Interviewer: What surface of the target does the binder cover?

Designer: It covers a stretch of loops, neighbouring strands and one helix on a predicted DNA-binding protein of the MmcQ/YjbR family from Chitinophaga costaii. The structures and outcomes here are all computed predictions, not measurements.

Interviewer: The target sequence is: MLSKNNSYEPITLTEKGRVFPPGFFMPTTHPRLPPLAIPLLQNRAPCRTLPAMNIEAFQQYCSSLKGVTEEFPFGENTLVYKVAGKMFVLTDIDTFESINLKADPEEVIERQERYSSVTPGYHMNKKYWITVETNGDVPNKILQEWIKQSYDLVVSKLPRKDREQL

The starting design, an 80-residue minibinder, is: DLAALLAMSPEARRRALLKRRIMGRPYADYLLNGKPPAAAPQGAKPPKSFKDPSNNPAYRQYMRAYMGDDYNPEDDEAQQ

The two are predicted to dock like this:
């Protein structure tokens, strides 16, 4: 079993180039650009993808989940979201360059292997926590799904009493 | 204050205003919806920063108390 042995990939996988072109700044093929959006001059926006997740979108999404609370338990900079008293995602609100979130151990390994923007959770239990750059190679939609999965993982481990109060 | 906010770049100002709204929300929720404010004291002083890796025993005590199993210090193989 290749299992929990993260010594396998630690260093070599991380040099993928933290500075790649901003999402392939390609001036073509924007089929998804909403027709109403500033049409002409900005029709050459980079790629059809949504912009990187910003702090406002992050806050709005996290707050939309049931039973979620927000706090700054580690000074004024670190915004932590909890469900039933358990953390599921956190970030530095002043910079918003990365977020820390939880995943099953297998996903923790797979995400670090697949995406150069994913590293072990700084200061956290690295079996379950990863740090993900907000403007790296993880698409915004995938990052949002990972936030939801982190929330679901925490909820799945709550005592029945707490889970029923959500 | 207002003067400090106006001195910020627009982007920094947006983050600061959002931060202030979040920090004030527990009391507003309590007043309007009966939702209790967060934080009971956890026994140790909260740290100044999450990313301050000082070898401060008070920092580690707080992190263990607050984060529980999630804190497991940077052991590369730490598990629950």
């Amino acid at each position: 079993m290749l299992s929990k042995n993260n010594s396998y990939e630690p260093i070599t996988l991380t040099e993928k180039g933290r500075v790649f072109p901003p999402g392939f700044f390609m001036p073509t093929t924007h089929p998804r650009l909403p027709p109403l959006a500033i049409p002409l001059l900005q029709n050459r926006a980079p790629c059809r993808t949504l912009p990187a997740m910003n702090i406002e979108a992050f806050q709005q999404y996290c707050s939309s989940l049931k039973g979620v609370t927000e706090e700054f338990p580690f000074g004024e900079n670190t915004l932590v979201y909890k469900v039933a008293g358990k953390m599921f995602v956190l970030t530095d609100i002043d910079t918003f360059e990365s977020i820390n979130l939880k995943a099953d151990p297998e996903e923790v390994i797979e995400r670090q292997e697949r995406y150069s923007s994913v590293t072990p959770g700084y200061h956290m239990n690295k079996k379950y926590w990863i740090t993900v750059e907000t403007n790296g190679d993880v698409p915004n939609k995938i990052l949002q799904e990972w936030i939801k999965q982190s929330y679901d993982l925490v909820v799945s481990k709550l005592p029945r009493k707490d889970r029923e109060q959500l | 204050d207002l003067a400090a906010l106006l001195a910020m770049s627009p982007e920094a100002r947006r983050r600061a205003l959002l931060k202030r709204r979040i920090m004030g929300r527990p009391y507003a929720d309590y007043l309007l919806n009966g939702k209790p404010p967060a934080a009971a004291p956890q026994g140790a002083k909260p740290p100044k920063s999450f990313k301050d890796p000082s070898n401060n025993p008070a920092y580690r005590q707080y992190m263990r108390a607050y984060m529980g199993d999630d804190y497991n210090p940077e052991d590369d193989e730490a598990q629950q």

Each new design is compared with the current lead, initially this one. Suppose D70Y were introduced into the binder. What would happen to its binding?

Designer: It would likely weaken a great deal. The binder's loop residue Asp70 forms a salt bridge with the target's Lys102, hydrogen bonds to Asn125 and Trp129, and rests against Met87. With tyrosine there is no reliable placement of the binder, perhaps because the ring is too bulky.

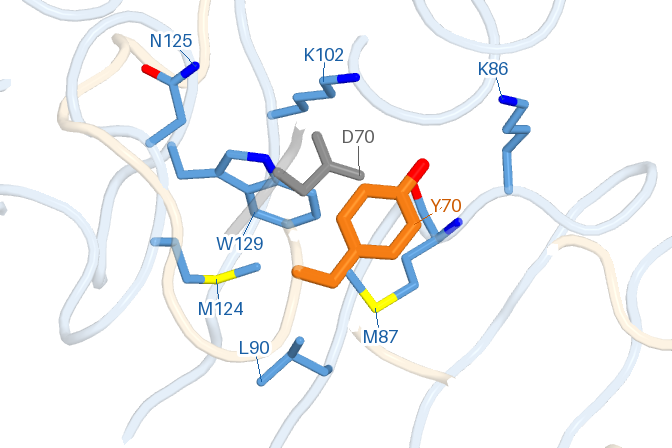
D70Y overlaid on the earlier pose near the target's Lys102 and Trp129, with the old side chain gray, the new one orange and target residues blue. Dashes in these pictures mark polar contacts in a single prediction; the description keeps to bonds found in a majority of the models.

Interviewer: Evaluate the effect of F50A on affinity for the target.

Designer: Predicted affinity decreases. The binder's Phe50, in a loop, nestles among the target's Phe74, Thr78, Leu90, His123 and Met124. Alanine probably leaves that largely hydrophobic hollow empty, and the binding arrangement becomes uncertain.

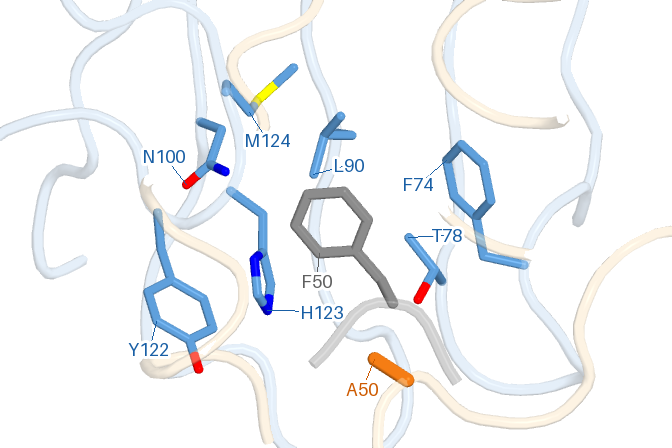
F50A overlaid on the earlier pose, with the target's Phe74, Leu90 and His123.

Interviewer: Give a verdict on L18M/P46D: tighter, looser, or same binding?

Designer: Looser, by prediction. Leu18, on the binder's second helix, lies against the target's Ile55, Glu56, Gln59 and Ile93, while the binder's loop residue Pro46 only grazes the target's Pro73. The new complex is too uncertain to read, so I can't blame either the more flexible methionine or the lost proline.

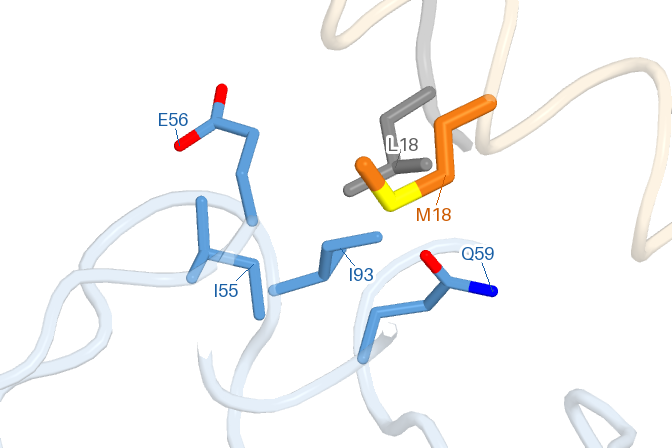
L18M beside the target's Ile55, Gln59 and Ile93.

Interviewer: Suppose M67W/D69L were introduced. What then?

Designer: Binding would probably be much weaker. Met67, on the binder's third helix, contacts the target's Phe74, Met87 and Met124, and the binder's Asp69 bonds through its backbone to the target's Asn125. No dependable pose emerges. Tryptophan may crowd the patch, or leucine may unsettle the loop.

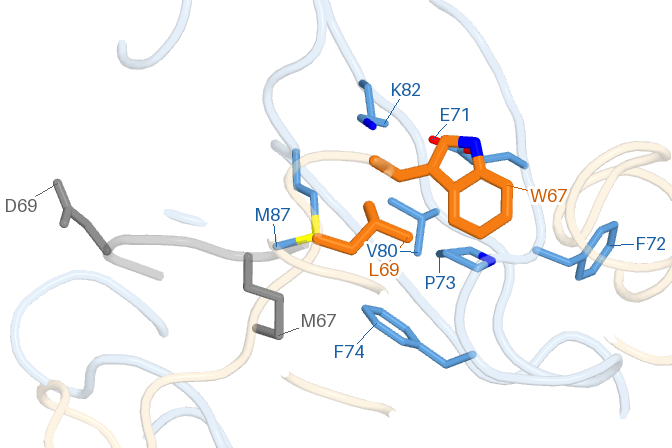
M67W/D69L overlaid on the earlier pose, near the target's Phe74 and Met87.

Interviewer: Evaluate the effect of D70S.

Designer: No discernible effect on predicted affinity. Serine gives up the salt bridge to the target's Lys102 and the contact with Met87, but keeps the hydrogen bonds to Asn125 and Trp129. The charge therefore seems dispensable here. The current lead stays.

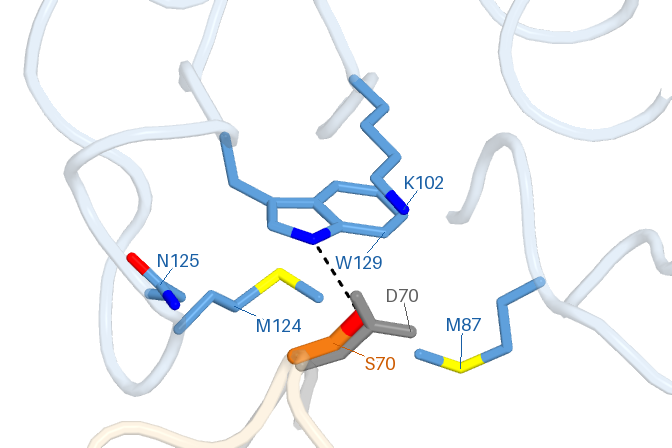
D70S with the target's Lys102, Asn125 and Trp129.

Interviewer: And your verdict on M67F?

Designer: The same, as modelled. Phenylalanine still meets the target's Phe74 and Met87, and trades Met124 for Leu90. Elsewhere the binder's Asp76 gains a hydrogen bond, while its Pro47 and Tyr66 each lose one. The patch appears to accept another hydrophobic shape without rewarding it.

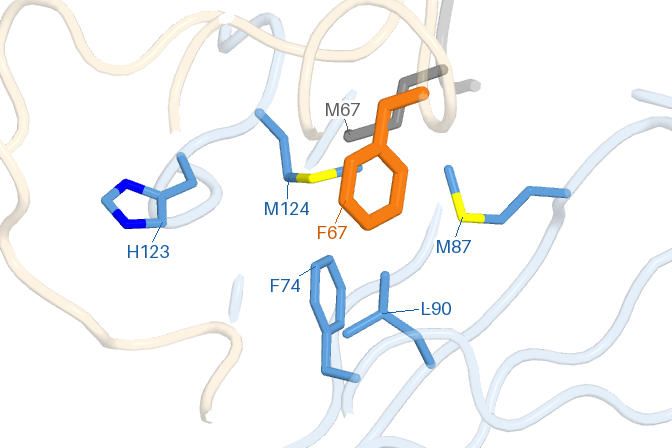
M67F among the target's Phe74, Met87 and Leu90.

Interviewer: What would happen with F50Q?

Designer: Binding would probably weaken. As with alanine, the binder has no well-defined placement. Glutamine has more reach, but a polar amide is presumably a poor substitute for a ring beside the target's Phe74 and Leu90.

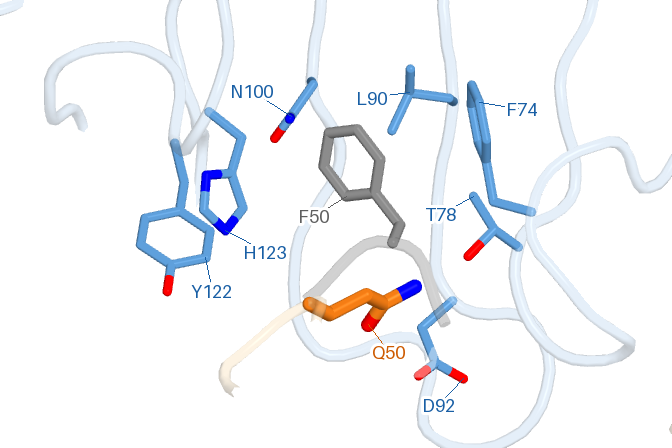
F50Q overlaid on the earlier pose, near the target's Phe74, Thr78 and Leu90.

Interviewer: Evaluate K19Y/I22M, both on the binder's second helix.

Designer: Computed affinity is essentially unchanged. Tyr19 keeps lysine's hydrogen bond to the backbone of the target's Glu76 and its contact with Ile93, but loses the salt bridge to Asp94. Met22 stays against the target's Leu79, exchanging Glu70 and Phe72 for Gln59. Losses and gains may simply cancel.

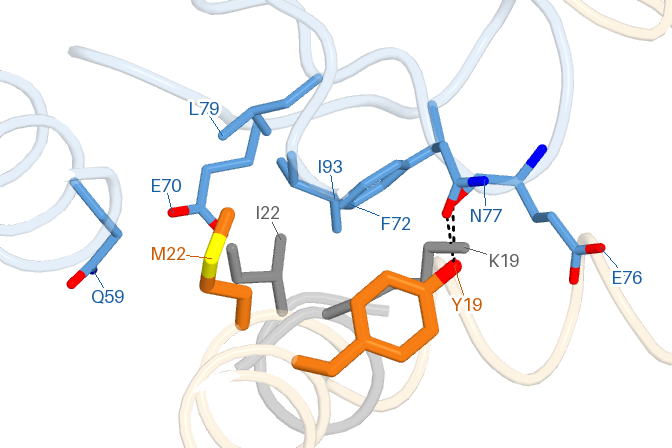
K19Y/I22M with the target's Gln59, Glu76, Leu79 and Ile93.

Interviewer: Tighter, looser, or the same with Y59F?

Designer: The same, in the prediction. Tyr59, on the binder's third helix, only brushes the target's His123. Without the hydroxyl, the ring settles against that histidine, but the binder's Lys51 loses touch with the target's Tyr122. Nothing is carried forward.

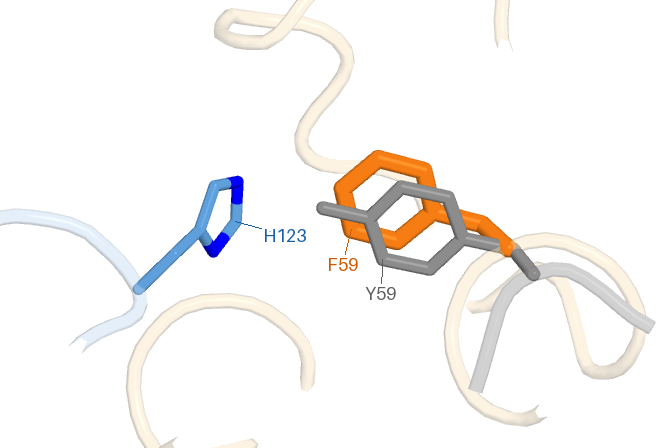
Y59F beside the target's His123.

Interviewer: Suppose K51Y were introduced.

Designer: Binding would likely improve. Lys51, in the binder's loop, contacts just the target's Tyr122. Tyrosine keeps that contact, reaches the target's Asp92 and hydrogen bonds to its backbone. The binder's neighbouring Phe50 now meets Tyr122 too. A broad ring with a polar tip seems to suit this spot, even though the binder's Arg14 loses its salt bridge to the target's Glu56. This becomes the current lead.

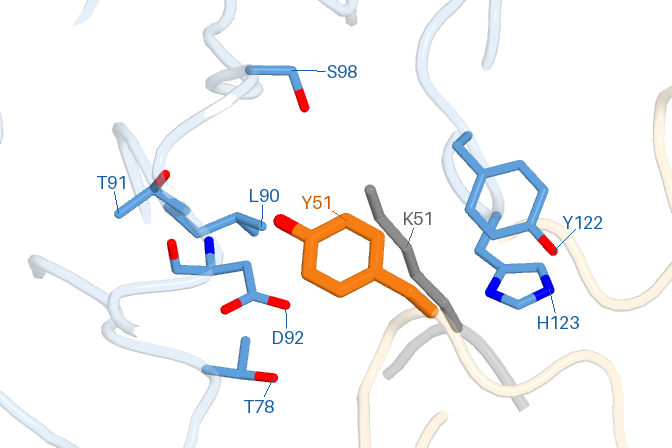
K51Y with the target's Asp92 and Tyr122.

Interviewer: Evaluate the effect of P26L/D52E.

Designer: Predicted affinity increases. Pro26, on the binder's second helix, has no lasting target contact, whereas leucine reaches the target's Phe72. The binder's Glu52, like the aspartate before it, only skims the target near His123. The pose shifts, and the binder's Tyr51 leaves the target's Tyr122. The added hydrophobic contact is a plausible cause, but the edits aren't separated. Both enter the current lead.

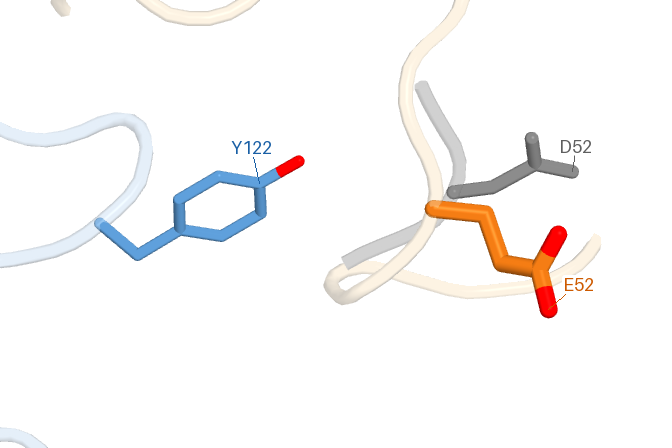
D52E near the target's Tyr122, with the old binder overlaid on the new pose.

Interviewer: Give a verdict on A44V/F50Q.

Designer: Predicted to be looser. The binder's loop position 44 makes no sustained contact with either side chain. Gln50 keeps the target's Phe74, Thr78 and Leu90 and bonds to the backbone of Tyr122, but loses the ring's packing against Tyr122, His123 and Met124. The binder also shifts, taking its Leu26 off the target's Phe72. Since F50Q alone is also unfavourable, it is the likelier cause.

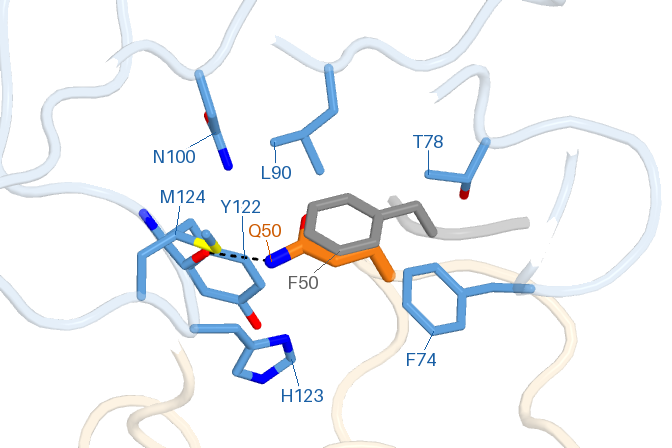
F50Q among the target's Phe74, Leu90, Tyr122 and His123.

Interviewer: Suppose A40L/Y66R went in. What would happen?

Designer: Binding would likely improve. The binder's loop residue Ala40 has no regular partner, while leucine reaches the target's Phe74. Arg66, on the third helix, keeps Phe74 but gives up tyrosine's contacts with the target's Glu71, Pro73, Lys82 and Met87. The pose shifts: the binder's Pro47 and Phe50 leave Phe74, its Lys19 and Lys48 bond to the target's Asn77, and its Ser49 bonds to Asp92. The gain may come from this reseating as a whole. Both edits join the current lead.

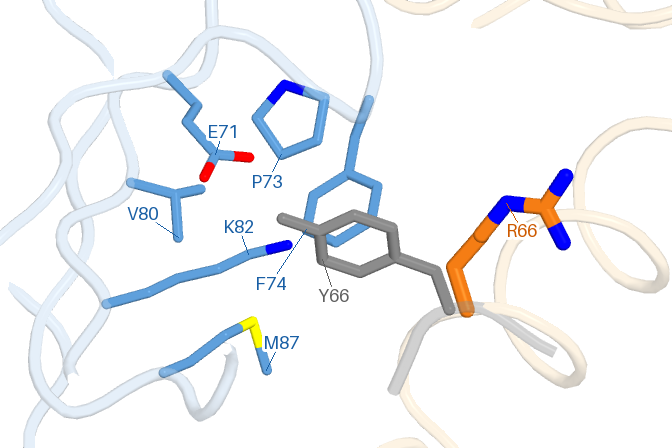
Y66R near the target's Glu71, Phe74 and Lys82.

Interviewer: Evaluate the effect of L18F/L40K.

Designer: Predicted affinity decreases sharply. The binder's Phe18 adds the target's Glu56 and Ile93 to leucine's partners, Ile55 and Gln59, yet its helix neighbours lose packing against the target's Glu76 and Leu79. Lys40 lets go of the target's Phe74. The larger ring may displace the helix, and lysine may be ill suited to an aromatic partner; either could be responsible.

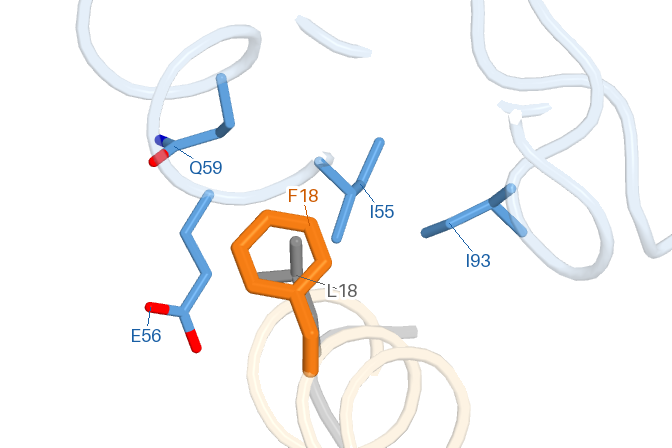
L18F with the target's Ile55, Glu56, Gln59 and Ile93.

Interviewer: What is the verdict on Y62H/D70E?

Designer: The same, as computed. His62, on the binder's third helix, keeps tyrosine's hydrogen bond to the backbone of the target's Pro73 but no longer lies against Phe74. The binder's Glu70 reproduces all of aspartate's contacts, so a slightly longer acid apparently fits. The current lead stands.

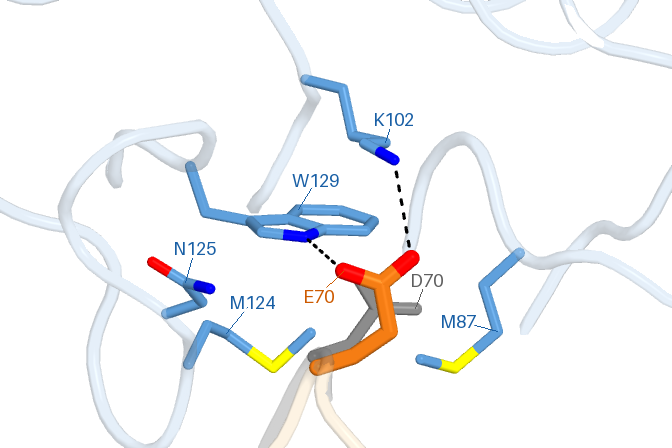
D70E with the target's Met87, Lys102, Asn125 and Trp129.

Interviewer: Suppose R66Y/D76T were introduced.

Designer: Binding would probably weaken. The binder's Tyr66 recovers its former contacts, including hydrogen bonds to the target's Glu71 and Lys82. But the pose shifts, and the binder's loop loses bonds to the target's Asn77 and Asp92. Thr76, on the binder's fourth helix, also drops aspartate's hydrogen bond to the target's His123. Richer contacts at one position evidently need not improve the whole.

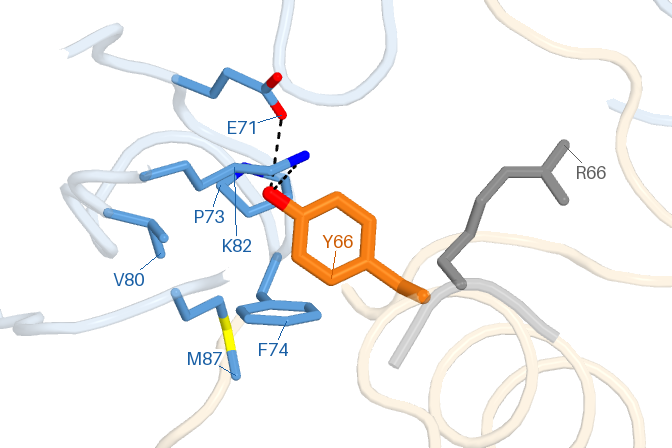
R66Y near the target's Glu71, Phe74 and Lys82, with the old binder overlaid on the new pose.

Interviewer: Evaluate E52K/D70N.

Designer: Modelled affinity falls steeply. The binder's Asn70 keeps everything except the salt bridge to the target's Lys102, and Lys52 remains at the fringe near the target's Tyr122. Serine loses that bridge at no apparent cost, so these contacts don't explain the drop well. The charge reversal may disturb the binder's loop, where Ser49 and Phe50 lose their bonds to the target's Asp92.

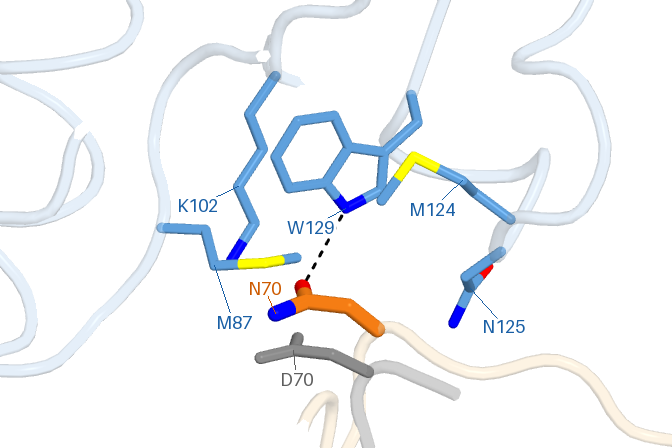
D70N near the target's Lys102 and Trp129, with the old binder overlaid on the new pose.

Interviewer: Give a verdict on P73Y/D76Y, on the binder's fourth helix.

Designer: Much looser, by prediction. The binder's position 73 stays clear of the target either way. Tyr76 leans on the target's His123 instead of hydrogen bonding to it, and the binder's Phe50 loses its backbone bond to that histidine. Polar pairing may matter there, though these small changes don't fully account for so large a loss.

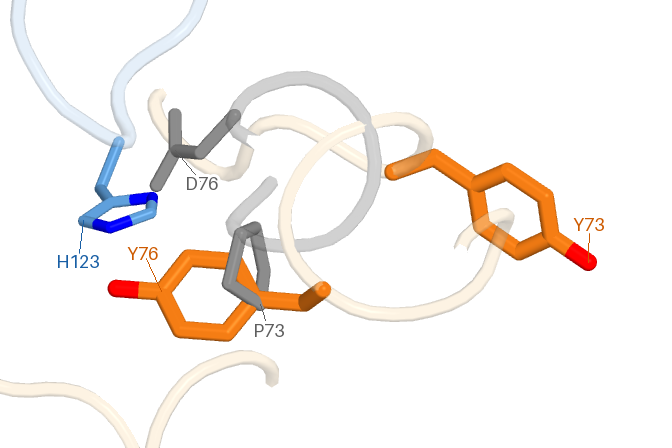
P73Y/D76Y with the target's His123, the old binder overlaid on the new pose.

Interviewer: Which design comes out best overall?

Designer: The one carrying P26L/A40L/K51Y/D52E/Y66R. It is predicted to bind far better than the start, with a confidently modelled interface.

Its sequence is: DLAALLAMSPEARRRALLKRRIMGRLYADYLLNGKPPAALPQGAKPPKSFYEPSNNPAYRQYMRARMGDDYNPEDDEAQQ

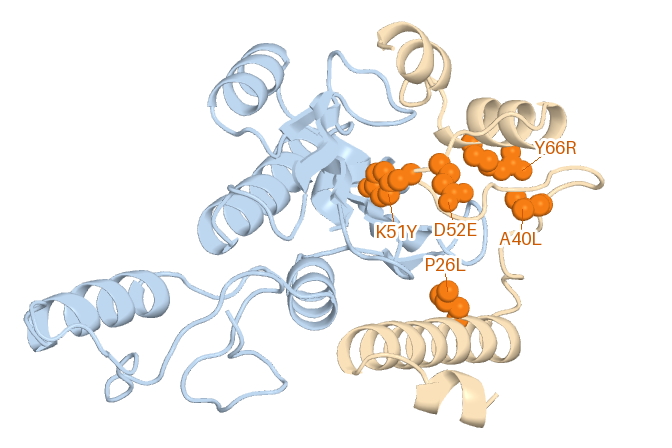
The final complex, with the target pale blue, the binder pale orange and side chains that differ from the start as orange spheres.

Interviewer: So what does this target want from a binder?

Designer: The predictions favor an aromatic pair in the binder's loop. Phe50 sits against the target's Leu90, His123 and Met124, and Tyr51 ends up spanning Asp92, Ser98, Asn100, Tyr122 and Thr131 with both packing and hydrogen bonds.

They also favor hydrophobic cover for the target's phenylalanines: the binder's Ile22, Met23 and Leu26 on Phe72, and its Leu40, Tyr62 and Met67 on Phe74, where phenylalanine at 67 serves too. The binder's Leu18 rests on the target's Ile55. Leu26, Leu40 and Arg66 each arrive with a second edit, so their individual worth is uncertain.

On the polar side, the binder's position 70 suits aspartate, glutamate or serine bonding to the target's Asn125 and Trp129, and its Asp76 pairs with the target's His123.

Avoid alanine or glutamine at binder position 50 and tyrosine at 70. Be wary of replacing the binder's Leu18 or Asp76, and of tryptophan at 67 or lysine at 40 or 52, although those warnings rest on paired edits.